Q: What surface does the binder cover on this target, a DUF7738 domain-containing protein from Acinetobacter?

The target sequence is: MKKFIITALLAASTSSAFAIDHMLINGKKVTMEDSRSTLTQKLGKPSSTGKGYNEWKFGSTQVYAAYNQYGLQKLSAMTTGNTSSLVAVVNDKRIQLRKDTFNNVTSKLKRGCTDIQELRYADQYTFSTRIGAEGEYNAVFEAEGKTDPIYSITFTYEDAEYNQGCNY

The starting binder, a nanobody, is: DVQLVESGGGLVQAGGSLGLSCAASGTFHFFVAMGWYRQAPGKQREMVATSTRLGSTKYADSAKGRFTISRDNAKNTVYLQMNSLKPEDTAVYYCNYVSGLALSKPEEYWGQGTQVTVSS

Predicted structure:
């Protein structure tokens, strides 16, 4: 697992406004700078808690946070529903869970890597793009097909083990 | 960790019906798919029915038209309704749960199995 020491840095230094990549979950802005405690303040009591994780269930949408000794490592939102109000703002583009298709995501974000896995249960299309001030983590979007609405949005320090091509 | 508890197995006459259920507990993240597999003595475990997180279903040819997979997401439970049962459906039926996190390889979890016996 990659861990950055993020320069604490940048809030004051650039004349180009740099919006931090985030998710909007139940009206709360959450980022990879959140901690176990600030996520709990923003999202409420987890539905499930264990060593190294919290999970929240909001109807058909599930939010998962994983932690290690360095803090928040993964923040994932996934749903089985046909609709969701959950939005990610990545590179100033709004991506709405279960509304934007895989092709919408790749068109809006442009730069990133695509992976297609043919699982025995269903195909999994994955688009990832580097985010953060130094490209230190990824925003990841998953769908069952190119024209299907995405069912998952994840911010994570993990890199993909596989990809079928990157366009950076 | 995910723990799976199957129920609903038993003995039934040919032509009868049986409903299986599988409750997932301890899960802390969303599944990619849930499903039912079966294994008869001396045979390989085979897929019977699967349901993806978005509700797409897949059935073995031997199950089509007779078996129905369904899901209750609030209870983290998957069901298999089996109708028009035949002696060749006799097997241990296993619940399968495939977890998924972005960029990670899916992990599979299996229940302990429940015996289904169809008498002629």
């Amino acid at each position: 697992m990659k861990k950055f020491i993020i320069t604490a840095l940048l809030a004051a230094s650039t004349s180009s406004a740099f919006a931090i990549d985030h998710m909007l979950i139940n009206g709360k802005k959450v980022t990879m700078e959140d901690s176990r405690s600030t996520l709990t303040q923003k999202l409420g009591k987890p539905s499930s808690t264990g060593k190294g994780y919290n999970e929240w269930k909001f109807g058909s949408t599930q939010v998962y946070a994983a932690y290690n000794q360095y803090g928040l490592q993964k923040l994932s939102a996934m749903t089985t529903g046909n609709t969701s109000s959950l939005v990610a703002v990545v590179n100033d583009k709004r991506i709405q869970l279960r509304k934007d298709t895989f092709n919408n995501v790749t068109s809006k974000l442009k730069r990133g890597c695509t992976d297609i896995q043919e699982l025995r249960y269903a195909d999994q299309y994955t688009f990832s793009t580097r985010i953060g001030a130094e490209g230190e983590y990824n925003a990841v979007f998953e769908a069952e097909g190119k024209t299907d609405p995405i069912y998952s949005i994840t911010f994570t320090y993990e890199d993909a083990e596989y990809n079928q091509g990157c366009n950076y | 960790d995910v723990q799976l508890v199957e129920s609903g197995g038993g003995l039934v006459q040919a032509g009868g019906s049986l409903g299986l259920s599988c409750a997932a507990s301890g899960t802390f993240h969303f599944f990619v798919a849930m499903g039912w597999y079966r294994q008869a003595p001396g045979k390989q475990r085979e897929m019977v029915a699967t349901s993806t997180r978005l509700g797409s279903t897949k059935y073995a040819d031997s199950a089509k038209g007779r078996f129905t997979i369904s899901r209750d997401n609030a209870k983290n439970t998957v069901y298999l309704q089996m109708n028009s049962l035949k002696p060749e459906d006799t097997a241990v039926y296993y619940c399968n749960y495939v977890s998924g996190l972005a960029l990670s390889k899916p992990e599979e979890y299996w229940g302990q199995g429940t015996q289904v016996t169809v008498s002629s």

A: The site runs across beta strands and neighbouring loops, mixing charged, polar and hydrophobic side chains. The starting nanobody has no reliable placement there. All structures and changes in binding here come from computation, not experiment. Numbering is sequential along each chain, with no antibody scheme.

Q: Each mutant is compared with the parent sequence, the best design so far. Would F28N hurt the binder's grip?

A: No, predicted binding holds steady. This CDR1 mutation trades an aromatic ring for a small amide, but neither version docks convincingly, so contacts explain nothing. The parent sequence stays.

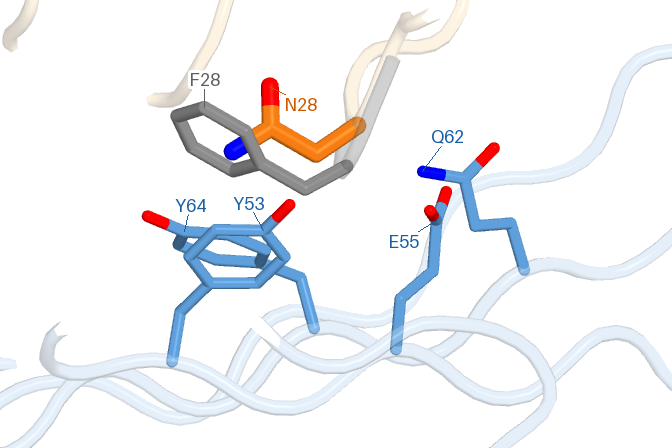
F28N near target Y53, E55, Q62 and Y64, with the old side chain gray, the new one orange and target residues blue. The close-ups each come from a single predicted structure, whose polar contacts are dashed; only those that persist from model to model count as bonds in the text.

Q: Does F30L/K58P/E108G do anything to binding?

A: Yes, it is predicted to weaken it. The mutations shrink a CDR1 ring and remove charges from CDR2 and CDR3. With both poses uncertain, the cause is unclear. None is kept.

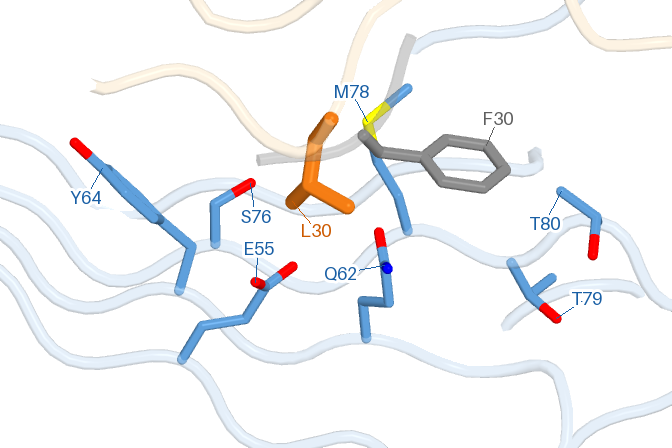
F30L near target Q62, Y64, S76 and M78.

Q: Does H29W bind more tightly or more loosely than the parent sequence?

A: Neither; it is expected to bind about as well. The larger CDR1 ring leaves the placement unresolved and is dropped.

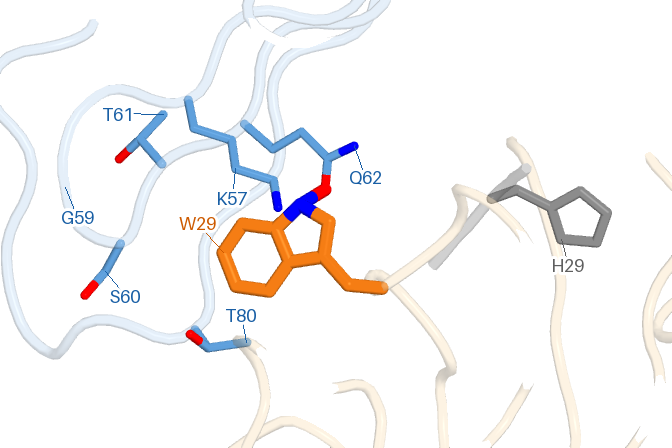
H29W near target K57, S60 and Q62, with the old binder laid onto the new pose.

Q: What is the expected outcome of G100K?

A: Probably much improved binding. Where there was no dependable pose, the new CDR3 lysine forms a salt bridge with target E142 and a hydrogen bond to target T126. Glycine has no side chain, so a long, positive one plausibly supplies an anchor on this acidic patch. This becomes the parent sequence.

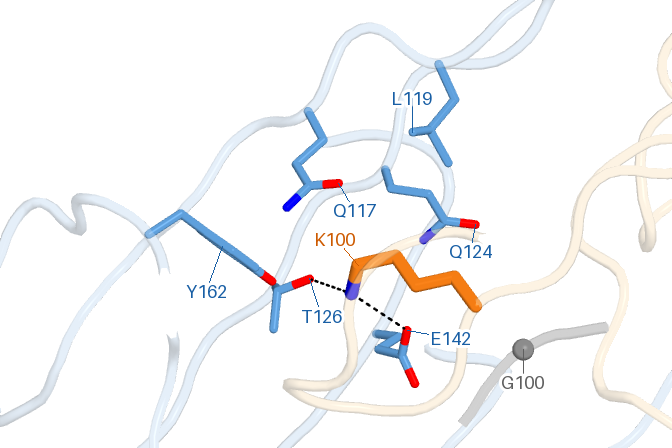
G100K near target Q124, T126 and E142.

Q: Is binding enhanced by T52S/K100R?

A: Yes, the prediction is plainly better. In CDR2, serine keeps threonine's hydrogen bond to target E144 but loses its packing there. Arginine leaves lysine's partners to form a salt bridge with target D115 and lie against target Q124, perhaps helped by its longer reach. Binder H29 also gains contact with target Y53 and E55. Neither mutation can be credited alone, and both are carried forward.

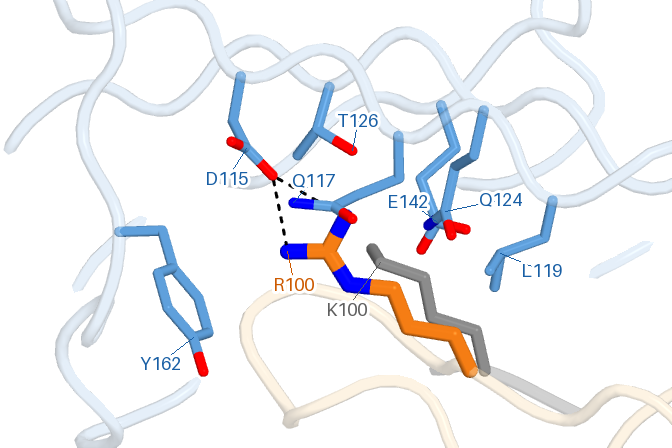
K100R near target D115, Q124, T126 and E142.

Q: Would R53H/R100Y/S104Y hurt the grip?

A: Yes, predicted binding falls sharply. In CDR2, histidine still touches target Y151 but loses arginine's hydrogen bonds to it and to the backbone of target A122 and D123. Binder Y100 rests on target L119, giving up the salt bridge. Binder Y104 keeps serine's bond to target E158 and adds one to target K74, which apparently cannot offset losing the arginines. The mutant is discarded.

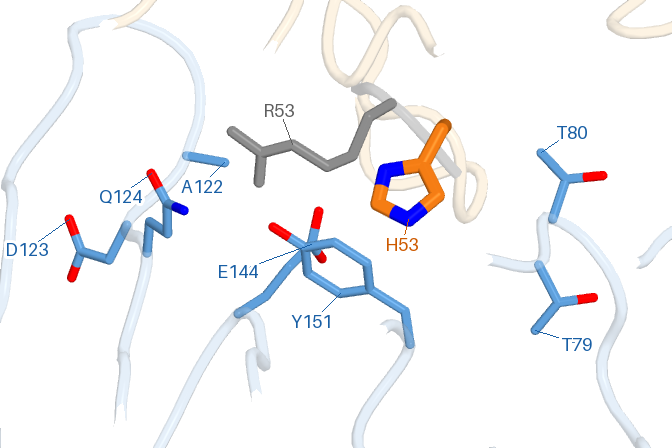
R53H near target A122, D123 and Y151.

Q: Does L54R/L103V do anything to binding?

A: Yes, it greatly weakens it in the model, leaving no trustworthy pose. In the parent sequence, CDR2's L54 lies against target E144 and Y151, while CDR3's L103 covers a patch including target S128, N138, V140 and A160. Valine may be too short, or arginine too long and polar. Neither is kept.

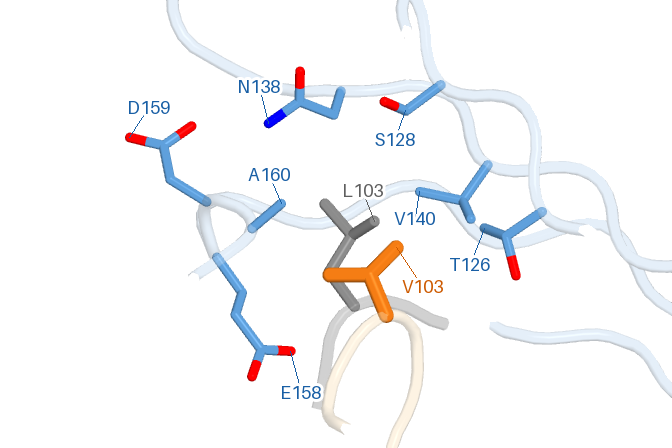
L103V near target S128, N138, V140 and A160, with the mutant laid onto the earlier design's pose.

Q: Does P106I bind more tightly or more loosely?

A: Far more loosely, by prediction. The CDR3 proline sits against target Q117 and L119, and with isoleucine the docking becomes uncertain. Both are hydrophobic, so proline's compact shape or its restraint on the backbone probably matters. Proline stays.

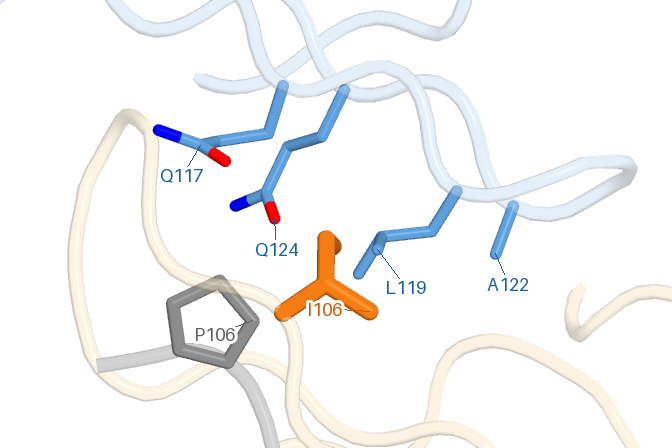
P106I near target Q117 and L119, with the mutant laid onto the earlier design's pose.

Q: What should I expect from A33P/T50I/L54T?

A: Probably much diminished binding, with no settled pose. Binder A33 in CDR1 and T50 in CDR2 both contact target Y121, and A33 also meets target A122. Proline and isoleucine could disturb that fit, while threonine offers target Y151 less hydrophobic surface than L54 does. The effects cannot be separated, and the parent sequence stands.

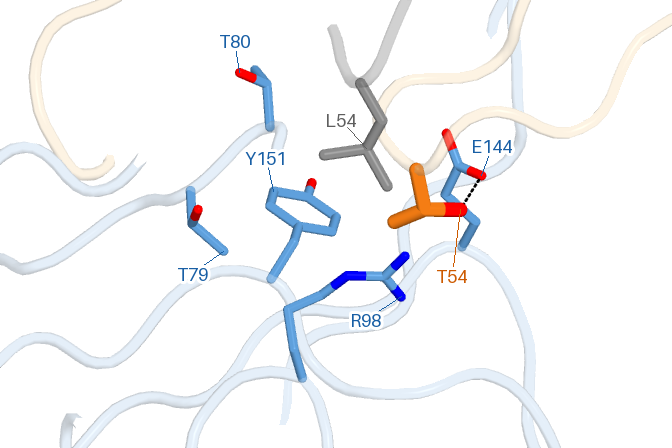
L54T near target E144 and Y151.

Q: Is binding enhanced by N96D/K105L?

A: No, it is predicted to drop steeply. At the base of CDR3, asparagine's hydrogen bonds to target Y121 give way to a salt bridge between aspartate and target R120. Binder K105 only grazes target E161 and Y162, and leucine makes no lasting contact. The pose moves, and binder F31 leaves target M78 and T79, so the new charge pair may come at the expense of the wider fit. Both mutations are dropped.

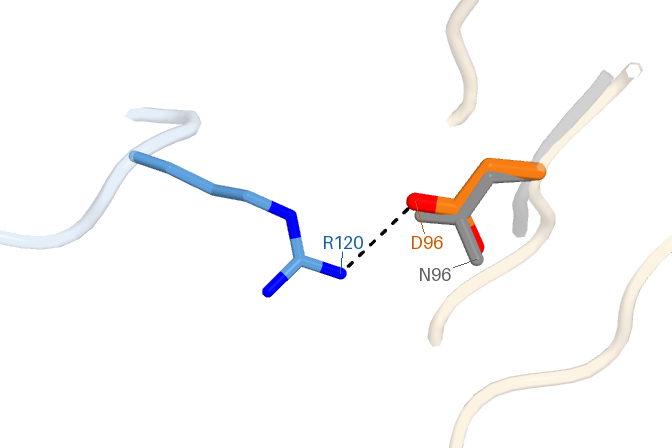
N96D near target R120, with the old binder laid onto the new pose.

Q: Would A33V hurt the grip?

A: No, computed binding holds steady. Valine keeps alanine's contact with target A122 but not Y121, which binder M47 now touches. Binder F28 and F30 gain packing while H29 loses some, so the changes may cancel. The parent sequence is unchanged.

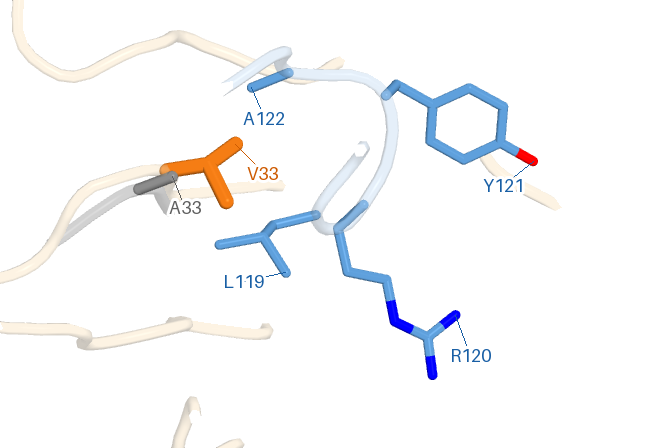
A33V near target Y121 and A122.

Q: Does F28S/F31G do anything to binding?

A: Yes, it is expected to weaken it greatly. Binder F28 only brushes target E55, whereas F31 spreads over target Q62, M78, T79 and T80. Neither replacement holds a contact, and binder H29 loses target Y53 and E55. Removing the F31 ring is the likelier cause, though it is not tested alone. Both phenylalanines stay.

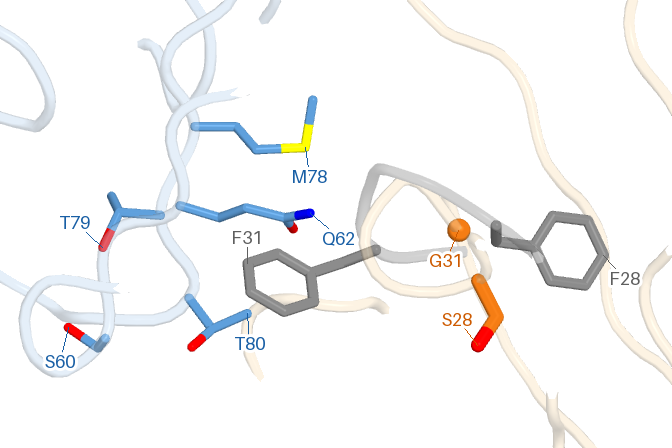
F31G and F28S, with target Q62, M78, T79 and T80.

Q: Does A33V/L54I/T57L bind more tightly or more loosely?

A: Plainly more tightly, in the prediction. Binder V33 again touches target A122. Isoleucine keeps leucine's contacts with target E144 and Y151 and adds target T80, while CDR2 position 57 has no stable contact either way. Since A33V alone is neutral, a better fit from isoleucine's branching is plausible but unproven. All three enter the parent sequence.

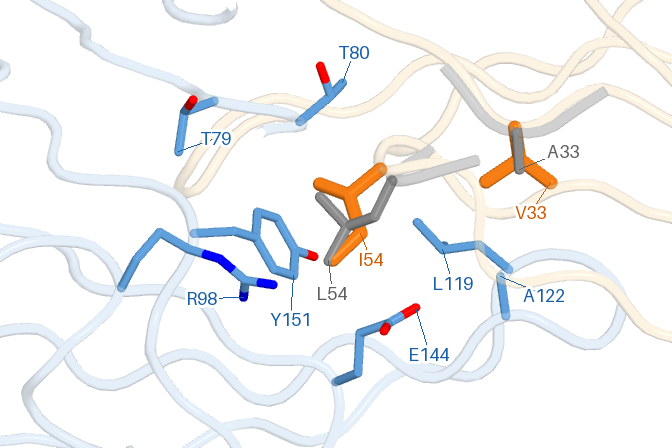
L54I and A33V near target T80, A122, E144 and Y151.

Q: What is the expected outcome of I54L/R100G?

A: Probably far weaker binding. Leucine swaps target T80 for target R98. Glycine forfeits arginine's salt bridge to target D115, hydrogen bond to target Q124 and packing against target Q117 and L119, and the binder shifts. Earlier parent sequences dock well with L54, which points to R100G as the main cost. The mutant is set aside.

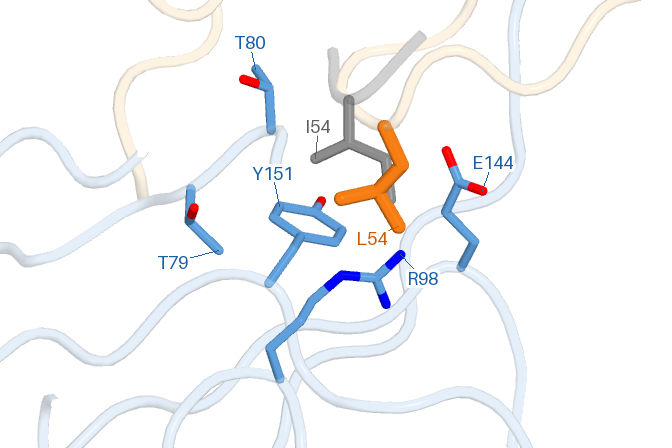
I54L near target T80, R98, E144 and Y151.

Q: Is binding enhanced by V33Y/I54L/R100K?

A: No, it is modelled as greatly diminished. Tyrosine reaches target L119 as well as A122, and leucine keeps isoleucine's partners while adding target R98. Lysine pairs with target E142 instead of D115, and binder H29 loses target Y53 and E55. L54 and K100 both occur in an earlier parent sequence, so tyrosine's bulk is a suspect, although the reversions may contribute. None is kept.

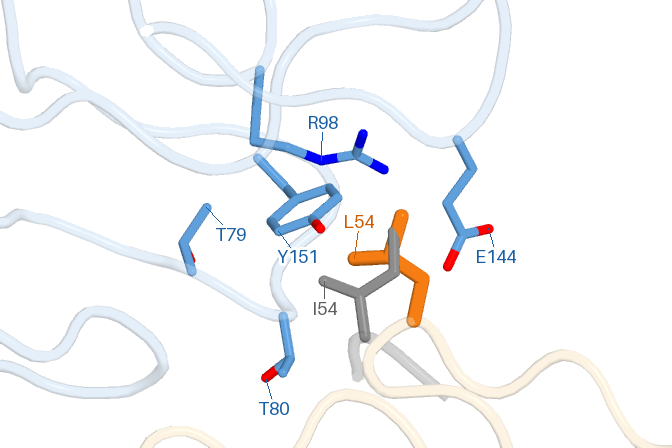
I54L near target T80, R98, E144 and Y151.

Q: Would V33S/K58M/E108D hurt the grip?

A: Yes, severely, according to the prediction. Serine touches target Y121 instead of A122. Methionine still lies against target Y121 but cannot make lysine's hydrogen bond to its backbone. Aspartate retains the salt bridge with target R120 on a shorter side chain. The pose slides and CDR1 contacts rearrange, with no single mutation clearly responsible. The parent sequence stays.

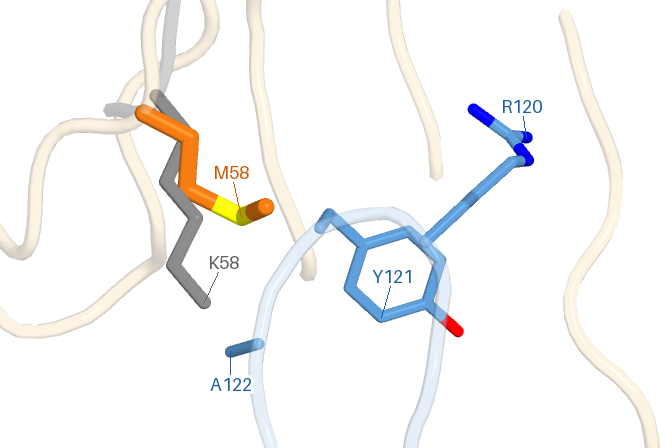
K58M near target R120, Y121 and A122.

Q: Does S52H/K105H do anything to binding?

A: Yes, predicted binding is much weaker. Binder H52 leans on target Y151 and loses the hydrogen bond to target E144 that both serine and threonine make, suggesting a small hydroxyl suits this spot. Binder H105 only skims target E161, against which lysine rests in this parent sequence. Either change could contribute, and both are dropped.

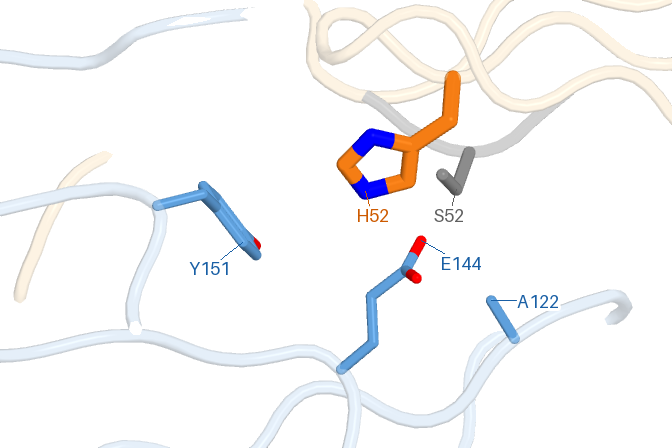
S52H near target A122, E144 and Y151.

Q: Does F31H/S56L/V98L bind more tightly or more loosely?

A: Far more loosely, by prediction, and without a credible pose. Histidine puts a more polar ring where binder F31 meets target M78. Leucine cannot supply the hydrogen bond from CDR2's S56 to target E144, and enlarging CDR3's V98 may crowd target L119 and R120. Any of these could matter, and none is kept.

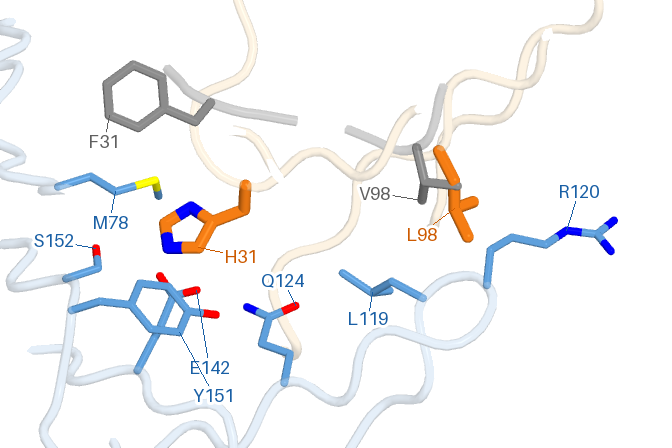
F31H and V98L near target M78, L119 and R120, with the mutant laid onto the earlier design's pose.

Q: Which design is best overall?

A: The one carrying A33V/T52S/L54I/T57L/G100R. It has a confidently modelled interface and is predicted to bind far better than the start.

Its sequence is: DVQLVESGGGLVQAGGSLGLSCAASGTFHFFVVMGWYRQAPGKQREMVATSSRIGSLKYADSAKGRFTISRDNAKNTVYLQMNSLKPEDTAVYYCNYVSRLALSKPEEYWGQGTQVTVSS

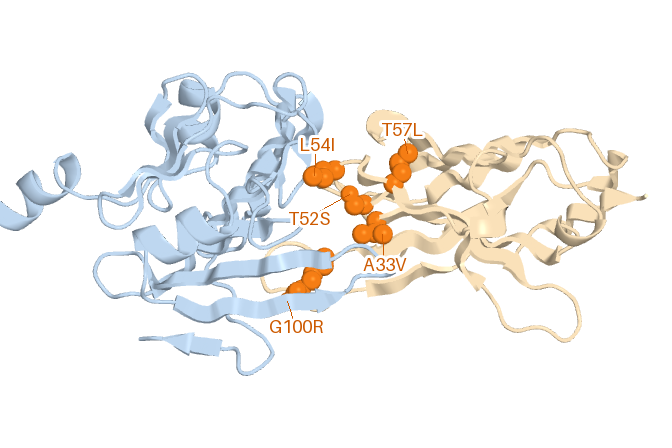
The final complex, with the target pale blue, the binder pale orange and side chains that differ from the start as orange spheres.

Q: What does this target want from a binder?

A: The predictions favor a long, positive side chain at binder position 100, with arginine reaching target D115, and proline at 106 against target L119. These positions have the clearest evidence, from single mutations.

The remaining preferences are inferred from contacts and combined mutations. Binder R53 pairs with target E142, E108 pairs with target R120, and small hydroxyls at 52 and 56 bond to target E144. Hydrophobic contact comes from binder F31 on target M78, I54 on target Y151 and L103 on target V140. Target Y121 is held by binder T50, K58 and the framework's Y37 and M47, with alanine or valine at binder position 33 fitting beside target A122.

The predictions argue against removing the charge at binder position 100, replacing P106 with isoleucine, putting rings at 33 or 52, shrinking F31 or L103, and trading established hydrogen bonds for extra bulk or a new salt bridge.